# Mutating an antibody Fv against a streptococcal thiamine pyrophosphate-binding protein

The target is a thiamine pyrophosphate-binding protein from Streptococcus, possibly a single domain of it.

Target sequence: MKSKDLISSLKLNGVTRFFGVPDTFLYPITSQLANDELIIVPNEGNAVSMAFGYSITTSRMPVIFLQNSGLGNILDPVQSLVGQAVYNHPMLYIIGFRGGTDDAPQHSECGKVTKKLLEISQFDIYEKDYFTNALDTDIRRIIDNIKKKNKSAASLVDKEFFSDIVNIKNYQISDYNDIL

Starting Fv: VH: QVQLQQSDAELVKPGASVKISCKASGYTDADPEIHWAKQKPEQGLEWIGYIFLDLGGAKYNEKFKGKATLTADKSSSTAYMQLNSLTSEDSAVYFCKRYENNHWGQGTTLTVSS VL: DIQMTQSPASLSVSVGETVTITCRASENTGRYLAWYQQKQGKSPQLLVYAAKRLADGVPSRFSGSGSGTQYSLKINSLQSEDFGSYYCQHKFFYPQTFGGGTRLEIK

The two are predicted to dock like this:
Amino acid sequence: MKSKDLISSLKLNGVTRFFGVPDTFLYPITSQLANDELIIVPNEGNAVSMAFGYSITTSRMPVIFLQNSGLGNILDPVQSLVGQAVYNHPMLYIIGFRGGTDDAPQHSECGKVTKKLLEISQFDIYEKDYFTNALDTDIRRIIDNIKKKNKSAASLVDKEFFSDIVNIKNYQISDYNDIL
Amino acid sequence: QVQLQQSDAELVKPGASVKISCKASGYTDADPEIHWAKQKPEQGLEWIGYIFLDLGGAKYNEKFKGKATLTADKSSSTAYMQLNSLTSEDSAVYFCKRYENNHWGQGTTLTVSS
Amino acid sequence: DIQMTQSPASLSVSVGETVTITCRASENTGRYLAWYQQKQGKSPQLLVYAAKRLADGVPSRFSGSGSGTQYSLKINSLQSEDFGSYYCQHKFFYPQTFGGGTRLEIK
């Protein structure tokens, strides 16, 4: 899909604030958001806490964005304040997903663990094949499902998720394959 | 300071159209979201829909589809609501509201009279 | 659409009394509920958001409560400036419908 279309569909469905930690796979989204729309934070736990406070203050659905390797910072402790926000206030997560196709072998294990962690944590998982040409309707259904089911949702964004070219000069996918 | 300045009261005949303006100023948002509501005397408030000033995308309450058309001019920071095929049931005060701080315009009174 | 049933429709009370206004939703609104005050000839003003949180500058004699389908606005020790109309609104799904309103009058 085109990243501009996803951003427009999110905004038209009341999603206007994005909290998280930068990720290369998410650069097509984060590079196009205004300063008041994009909130970069030191870690994934802070992103959840700030998104939670924003959501209860405004009655809006925020996005929390992170790389899948950062899930441990939001899912690990059930008793933590961050864990309580994740469980008791369902929100929308957009996750840069390593461990899909064409990834290094060490990333393949990260990808398998990612989906298992999200399932155990009772997230609904959405991948590229869920989305159609009626993107506004698709996003609306995701947001409505979060509210009706009282379950967080995760949209998994791999390197092939966006079809449009955003200038990601000097970043190479291979550099991220070596980190893990 | 955020301000929402609405156009003056209108007196119109049945079957006509009217365009109500809502000029936003003093905001720092990249793309303000403007909601509209109708208030008839003794009937309370009805939510009409919203529009983004820059994006220009609009959402409507199904009840008002075909009656109301929301537009925006980002260069003047102004949202517009056009009401068509006016009847006495359209006589009301119409408010615009900025979502982010819940800031309301002063209202525009529309009177539809033969 | 979620229907909001607000009661009472009007109330005649004296300064210093305690008032409770109720709002019932046809479906769960997940505490996505706001309360507004509107004085005659003025725009509505936010009192309460997220069912129970006071907006900035709202006196502590106001309080919101409830969850699911049942919500209340309470005014302790009513002041003369509190007379006017009160509305609830849910923000859970579109359309974001309002309650029918409560007119609070001096006795």

The site is mostly helices and loops, including target K11 to R17, A34 to E37, Y54 to M61, and R140 to K148. Binder residues are marked VH or VL, and numbering is sequential along each chain. All structures and binding effects here are computed, and would need experiments to confirm them.

## VH P32Y

What happens when tyrosine replaces this CDR-H1 proline?

Prediction: Predicted binding is greatly reduced, and the starting Fv remains the working design. The proline has no steady target contact, and the mutant cannot be placed reliably. The loop may need proline's rigidity or lack room for tyrosine.

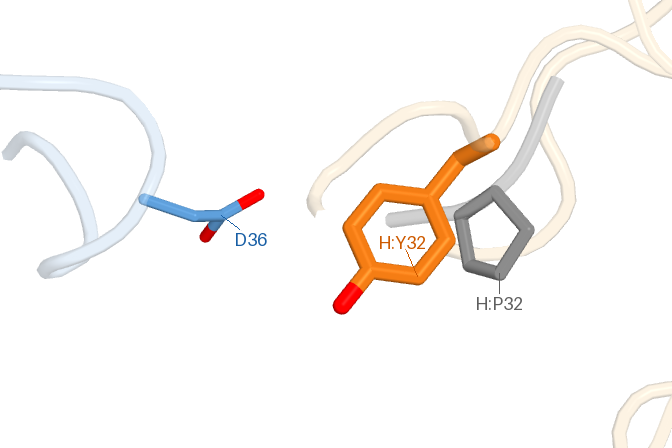
VH P32Y is overlaid on the earlier pose near target D36, with the old side chain gray, the new one orange and target residues blue. These views use one predicted model apiece and draw its polar contacts as dashes; the description keeps to bonds found in a majority of the models.

## VH A30T, VH D54R and VL R53N

How do these mutations in CDR-H1, CDR-H2 and CDR-L2 fare together?

Prediction: They bring a predicted gain, and all enter the working design. VH T30 keeps alanine's backbone hydrogen bond to target D36, adds another hydrogen bond to it, and rests against target A34. VH position 54 has no steady contact before or after, while VL N53 gives up most of the packing on target I56. Elsewhere, VH D31 loses its salt bridge to target K11. Threonine's hydroxyl suits an aspartate partner, but no mutation can be credited separately.

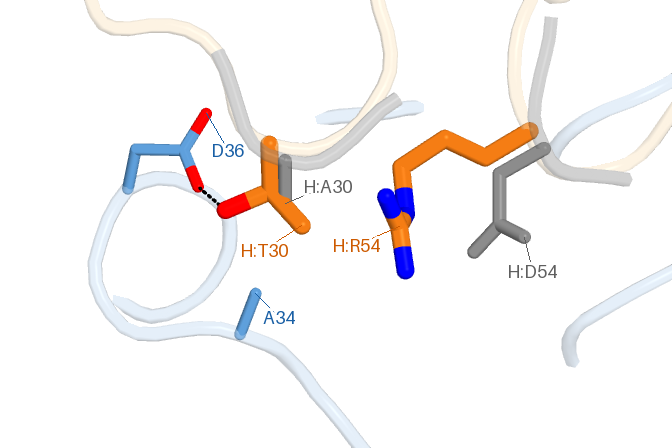
VH A30T and VH D54R are shown with target A34 and D36.

## VL F93I

What if this CDR-L3 phenylalanine becomes isoleucine?

Prediction: Predicted binding is improved, and the mutation is kept. In the working design, phenylalanine lies against target D144 alone. Isoleucine also reaches target K148, as VL F92 now does. The smaller, branched side chain may fit better along the lysine's hydrocarbon stem.

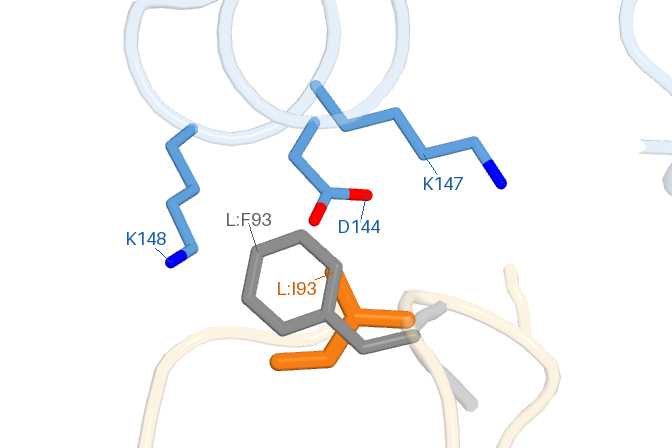
VL F93I is shown with target D144, K147 and K148.

## VH E33D, VH L55E and VL R31D

What follows from shortening a CDR-H1 acid and adding acids in CDR-H2 and CDR-L1?

Prediction: The predicted loss is large, and the set is dropped. The salt bridge from VH E33 to target R60 disappears, as does the packing of VH L55 on target L12 and VL R31 on target I56. The pose shifts, and none of the replacements finds a steady partner. Aspartate may be too short for the bridge, and acids are generally poor neighbours for hydrophobic side chains.

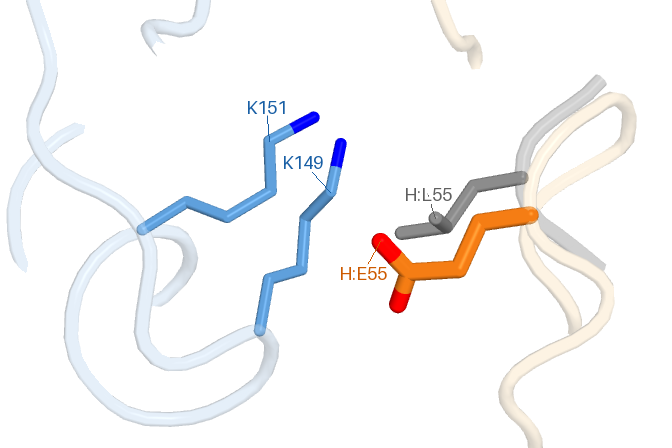
VH L55E is shown with target K149 and K151, the old binder overlaid on the new pose.

## VH R54L

How does leucine compare with arginine at this CDR-H2 position?

Prediction: It is predicted to be very damaging, so arginine stays. The mutant has no reliable pose, yet the arginine has no steady partner in the working design, so contacts do not explain the result.

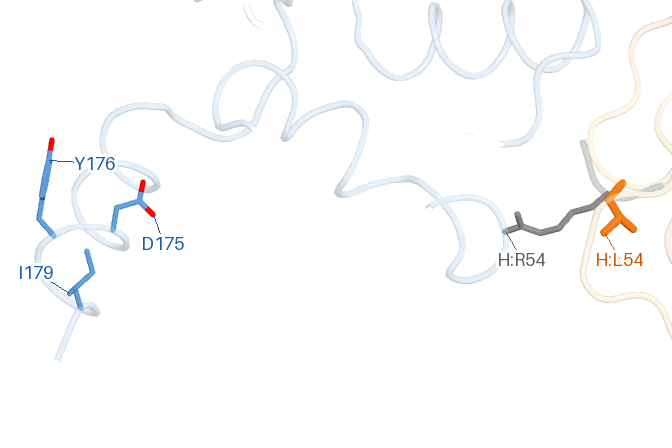
VH R54L is shown with target D175, Y176 and I179.

## VL Y32S, VL Y49S and VL Y94Q

What if tyrosines in CDR-L1, the framework and CDR-L3 become smaller polar residues?

Prediction: Predicted binding is sharply reduced, and the tyrosines remain. VL Y32 lies against target S59 and K147, VL Y49 against target I56 and T57, and VL Y94 against target R140. Their replacements only graze the surface, suggesting that at least some of this broad aromatic packing matters.

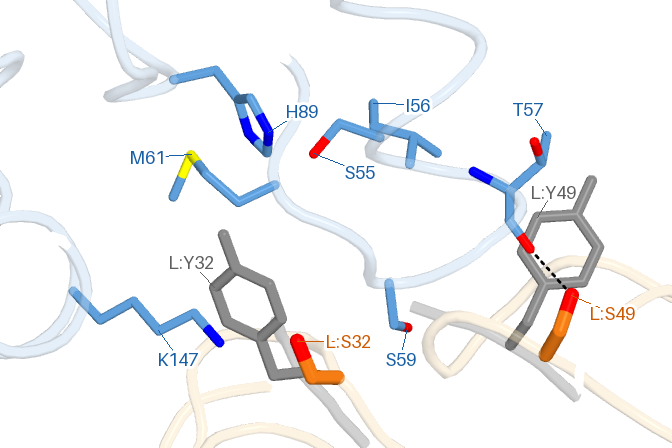
VL Y32S and VL Y49S are shown with target residues including I56, T57, S59 and K147.

## VH Y99A

What does trimming this CDR-H3 tyrosine to alanine do?

Prediction: A large predicted loss follows, and tyrosine is retained. It hydrogen-bonds to the backbone of target T58 and presses against target R60. The mutant cannot be placed with confidence, plausibly because alanine offers neither the ring nor the hydroxyl.

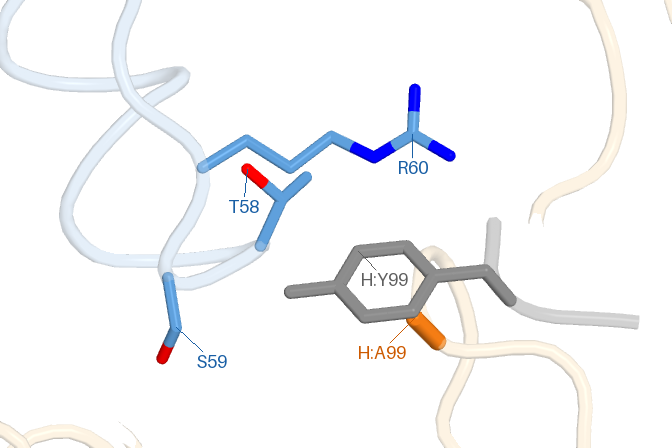
VH Y99A is shown with target T58, S59 and R60.

## VL Y49Q, VL I93L and VL Y94V

How does a framework glutamine combine with these aliphatic residues in CDR-L3?

Prediction: The combination is predicted to be strongly damaging and is set aside. VL Q49 trades contact with target I56 for T58 and S59, hydrogen-bonding to the latter. VL L93 misses target K148, VL V94 misses target R140, and VL R31 leaves target I56. The new polar contacts apparently fail to offset the lost packing.

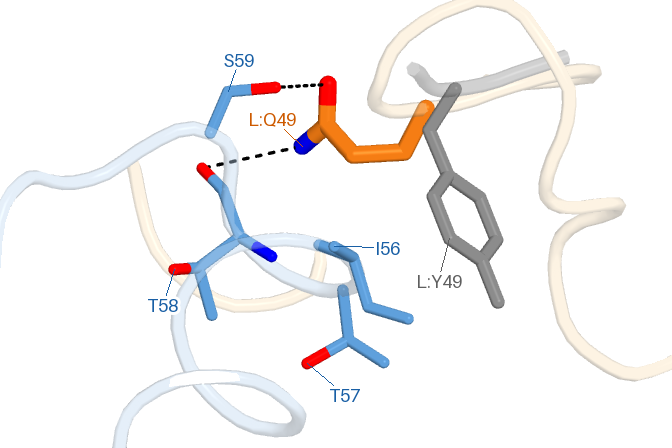
VL Y49Q is shown with target I56, T57, T58 and S59.

## VH D29F, VH F52D and VL Y94L

What comes of mutating CDR-H1, CDR-H2 and CDR-L3 in this way?

Prediction: Predicted binding is much reduced, and the working design stands. Beforehand, VH D29 only brushes target D36, VH F52 rests on target K11 and T16, and VL Y94 meets target R140. The mutant has no dependable pose, and the cause cannot be assigned to any one mutation.

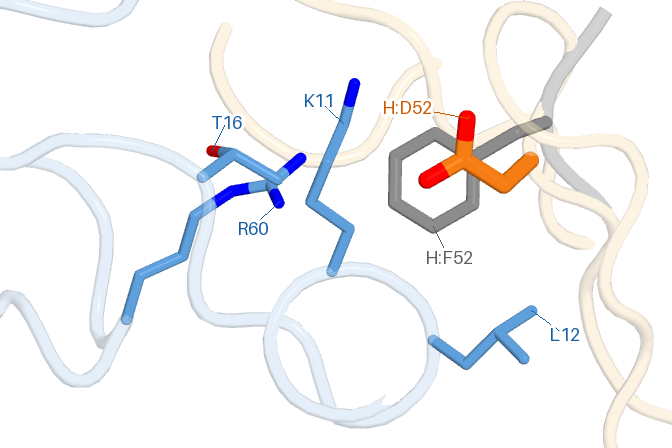
VH F52D is overlaid on the earlier pose with target K11, L12, T16 and R60.

## VH F52N

What if the same CDR-H2 phenylalanine alone becomes asparagine?

Prediction: This is predicted to be advantageous and joins the working design. Asparagine hardly reaches target K11, but other contacts rearrange. VH P32 takes over the packing on target T16, VH D31 forms a salt bridge with target R60, and VH R54 forms one with target E37. VH T30 loses its hydrogen bonds to target D36 and its contact with target A34. Removing the ring may let the loops settle where their charges pair better.

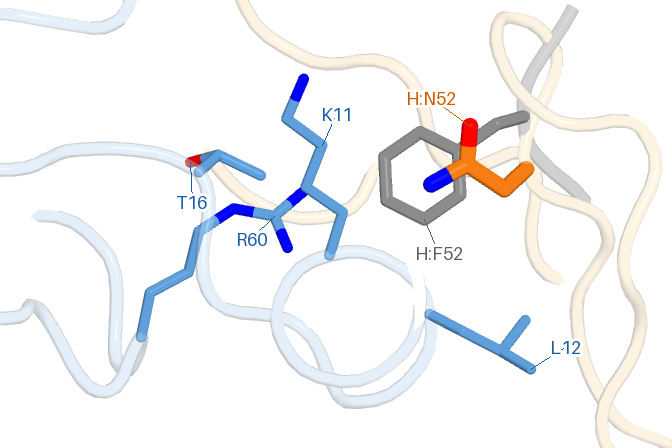
VH F52N is shown with target K11, L12, T16 and R60.

## VH R54L, VH Y99T and VL I93F

How do mutations in CDR-H2 and CDR-H3 fare alongside a return to phenylalanine in CDR-L3?

Prediction: They cause a large predicted loss, and none is kept. In the working design, VH R54 pairs with target E37, VH Y99 lies against target S59 and R60 while hydrogen-bonding to the S59 backbone, and VL I93 meets target D144 and K148. The mutant has no trustworthy pose. Earlier designs suggest that any of these positions could contribute.

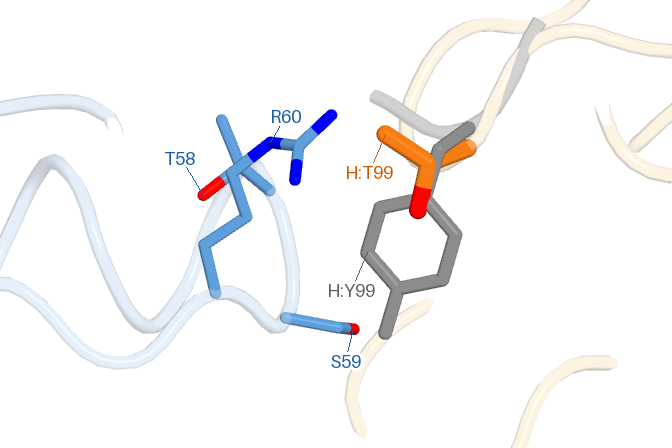
VH Y99T is overlaid on the earlier pose with target T58, S59 and R60.

## VH R54K, VL I93H and VL Y94Q

What about lysine in CDR-H2 with a more polar CDR-L3?

Prediction: Predicted binding is greatly reduced, so the working design carries on. VH K54 preserves the salt bridge to target E37 but sits near the like charge of target K11, while VH K59 approaches target R140. VL H93 and VL Q94 only skim their predecessors' partners. Both repulsion and looser packing may play a part.

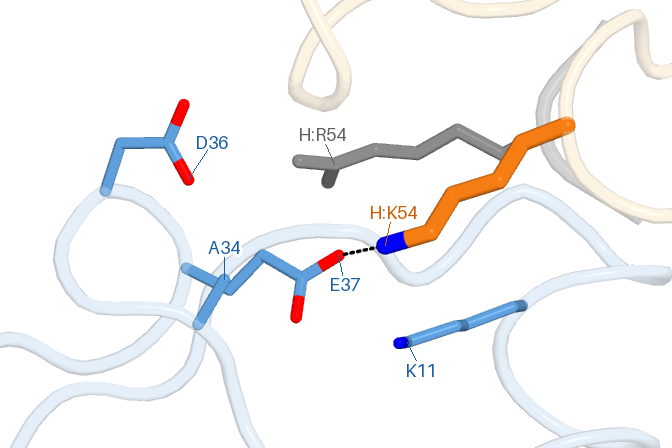
VH R54K is shown with target K11, A34, D36 and E37.

## VH Y99E

How does glutamate fare in place of the CDR-H3 tyrosine?

Prediction: It is predicted to be highly damaging and is not adopted. An acid could in principle pair with target R60, but this one finds no steady partner. The pose shifts, separating VH D31 from target R60 and VH P32 from target T16. As with alanine, the likely problem is losing tyrosine's packing and hydrogen bond.

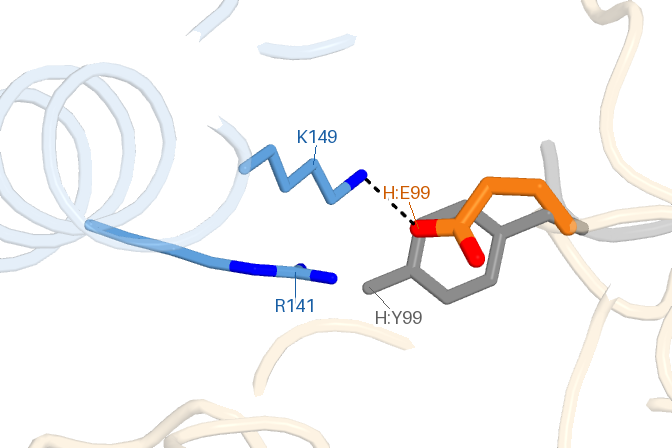
VH Y99E is shown with target R141 and K149, the old binder overlaid on the new pose.

## VL Y94Q

What does this CDR-L3 glutamine do on its own?

Prediction: Predicted binding is essentially unchanged, and the working design keeps tyrosine. Contact with target R140 is lost, along with a backbone hydrogen bond from VL K91 to target K147, so both seem dispensable here. The losses in earlier designs containing VL Y94Q therefore probably owe more to their other mutations.

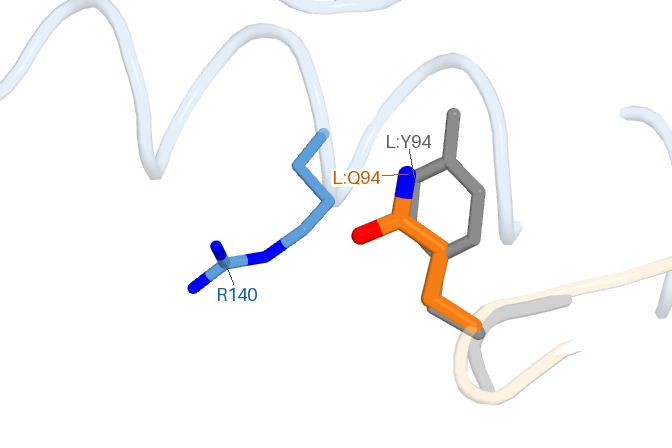
VL Y94Q is shown with target R140.

## VL Y94R

And what does arginine do at that position?

Prediction: The result is a large predicted loss, and tyrosine stays. No reliable pose emerges. Since glutamine gives up the contact with target R140 without a clear cost, the likelier cause is placing a positive charge near that arginine.

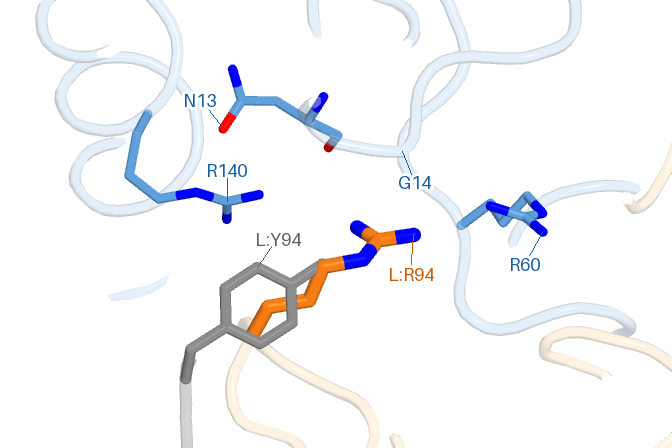
VL Y94R is overlaid on the earlier pose with target N13, G14, R60 and R140.

## VH A30T, F52N and D54R with VL R53N and F93I

The best design overall carries these mutations, and its predicted binding is greatly improved over the start, with a confidently modelled interface.

Final Fv: VH: QVQLQQSDAELVKPGASVKISCKASGYTDTDPEIHWAKQKPEQGLEWIGYINLRLGGAKYNEKFKGKATLTADKSSSTAYMQLNSLTSEDSAVYFCKRYENNHWGQGTTLTVSS VL: DIQMTQSPASLSVSVGETVTITCRASENTGRYLAWYQQKQGKSPQLLVYAAKNLADGVPSRFSGSGSGTQYSLKINSLQSEDFGSYYCQHKFIYPQTFGGGTRLEIK

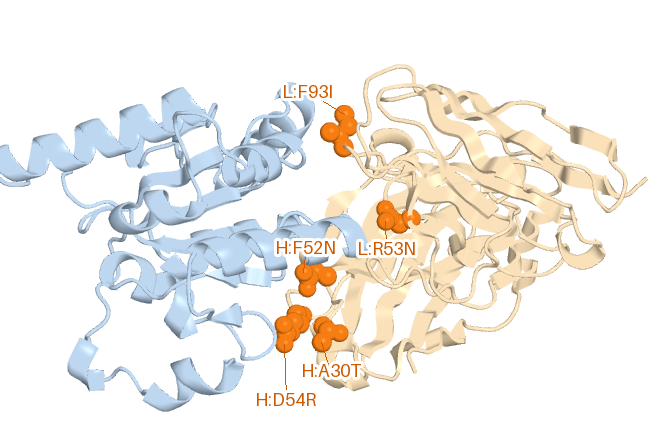
The final complex shows the target in pale blue and the binder in pale orange, with side chains that differ from the start as orange spheres.

## What does this target want from a binder?

The predictions favor aromatic packing along target I56 to R60. Tyrosine at VH 99 has the clearest support, while VL Y32 and VL Y49 are tested only in combinations. In the final model, the acids VH D31, E33 and E100 all form salt bridges with target R60.

Around this core, the predictions favor proline at VH 32, asparagine over phenylalanine at VH 52, arginine at VH 54 facing target E37, and isoleucine at VL 93 against target D144 and K148. VH L55 supplies hydrophobic contact with target K11 and L12, though its separate contribution is untested, as are those of VH T30 and VL N53.

They disfavor alanine or glutamate at VH 99, tyrosine at VH 32, leucine at VH 54, and removing several packing side chains at once. VL 94 is predicted to accept tyrosine or glutamine, but arginine there, beside target R140, is best avoided.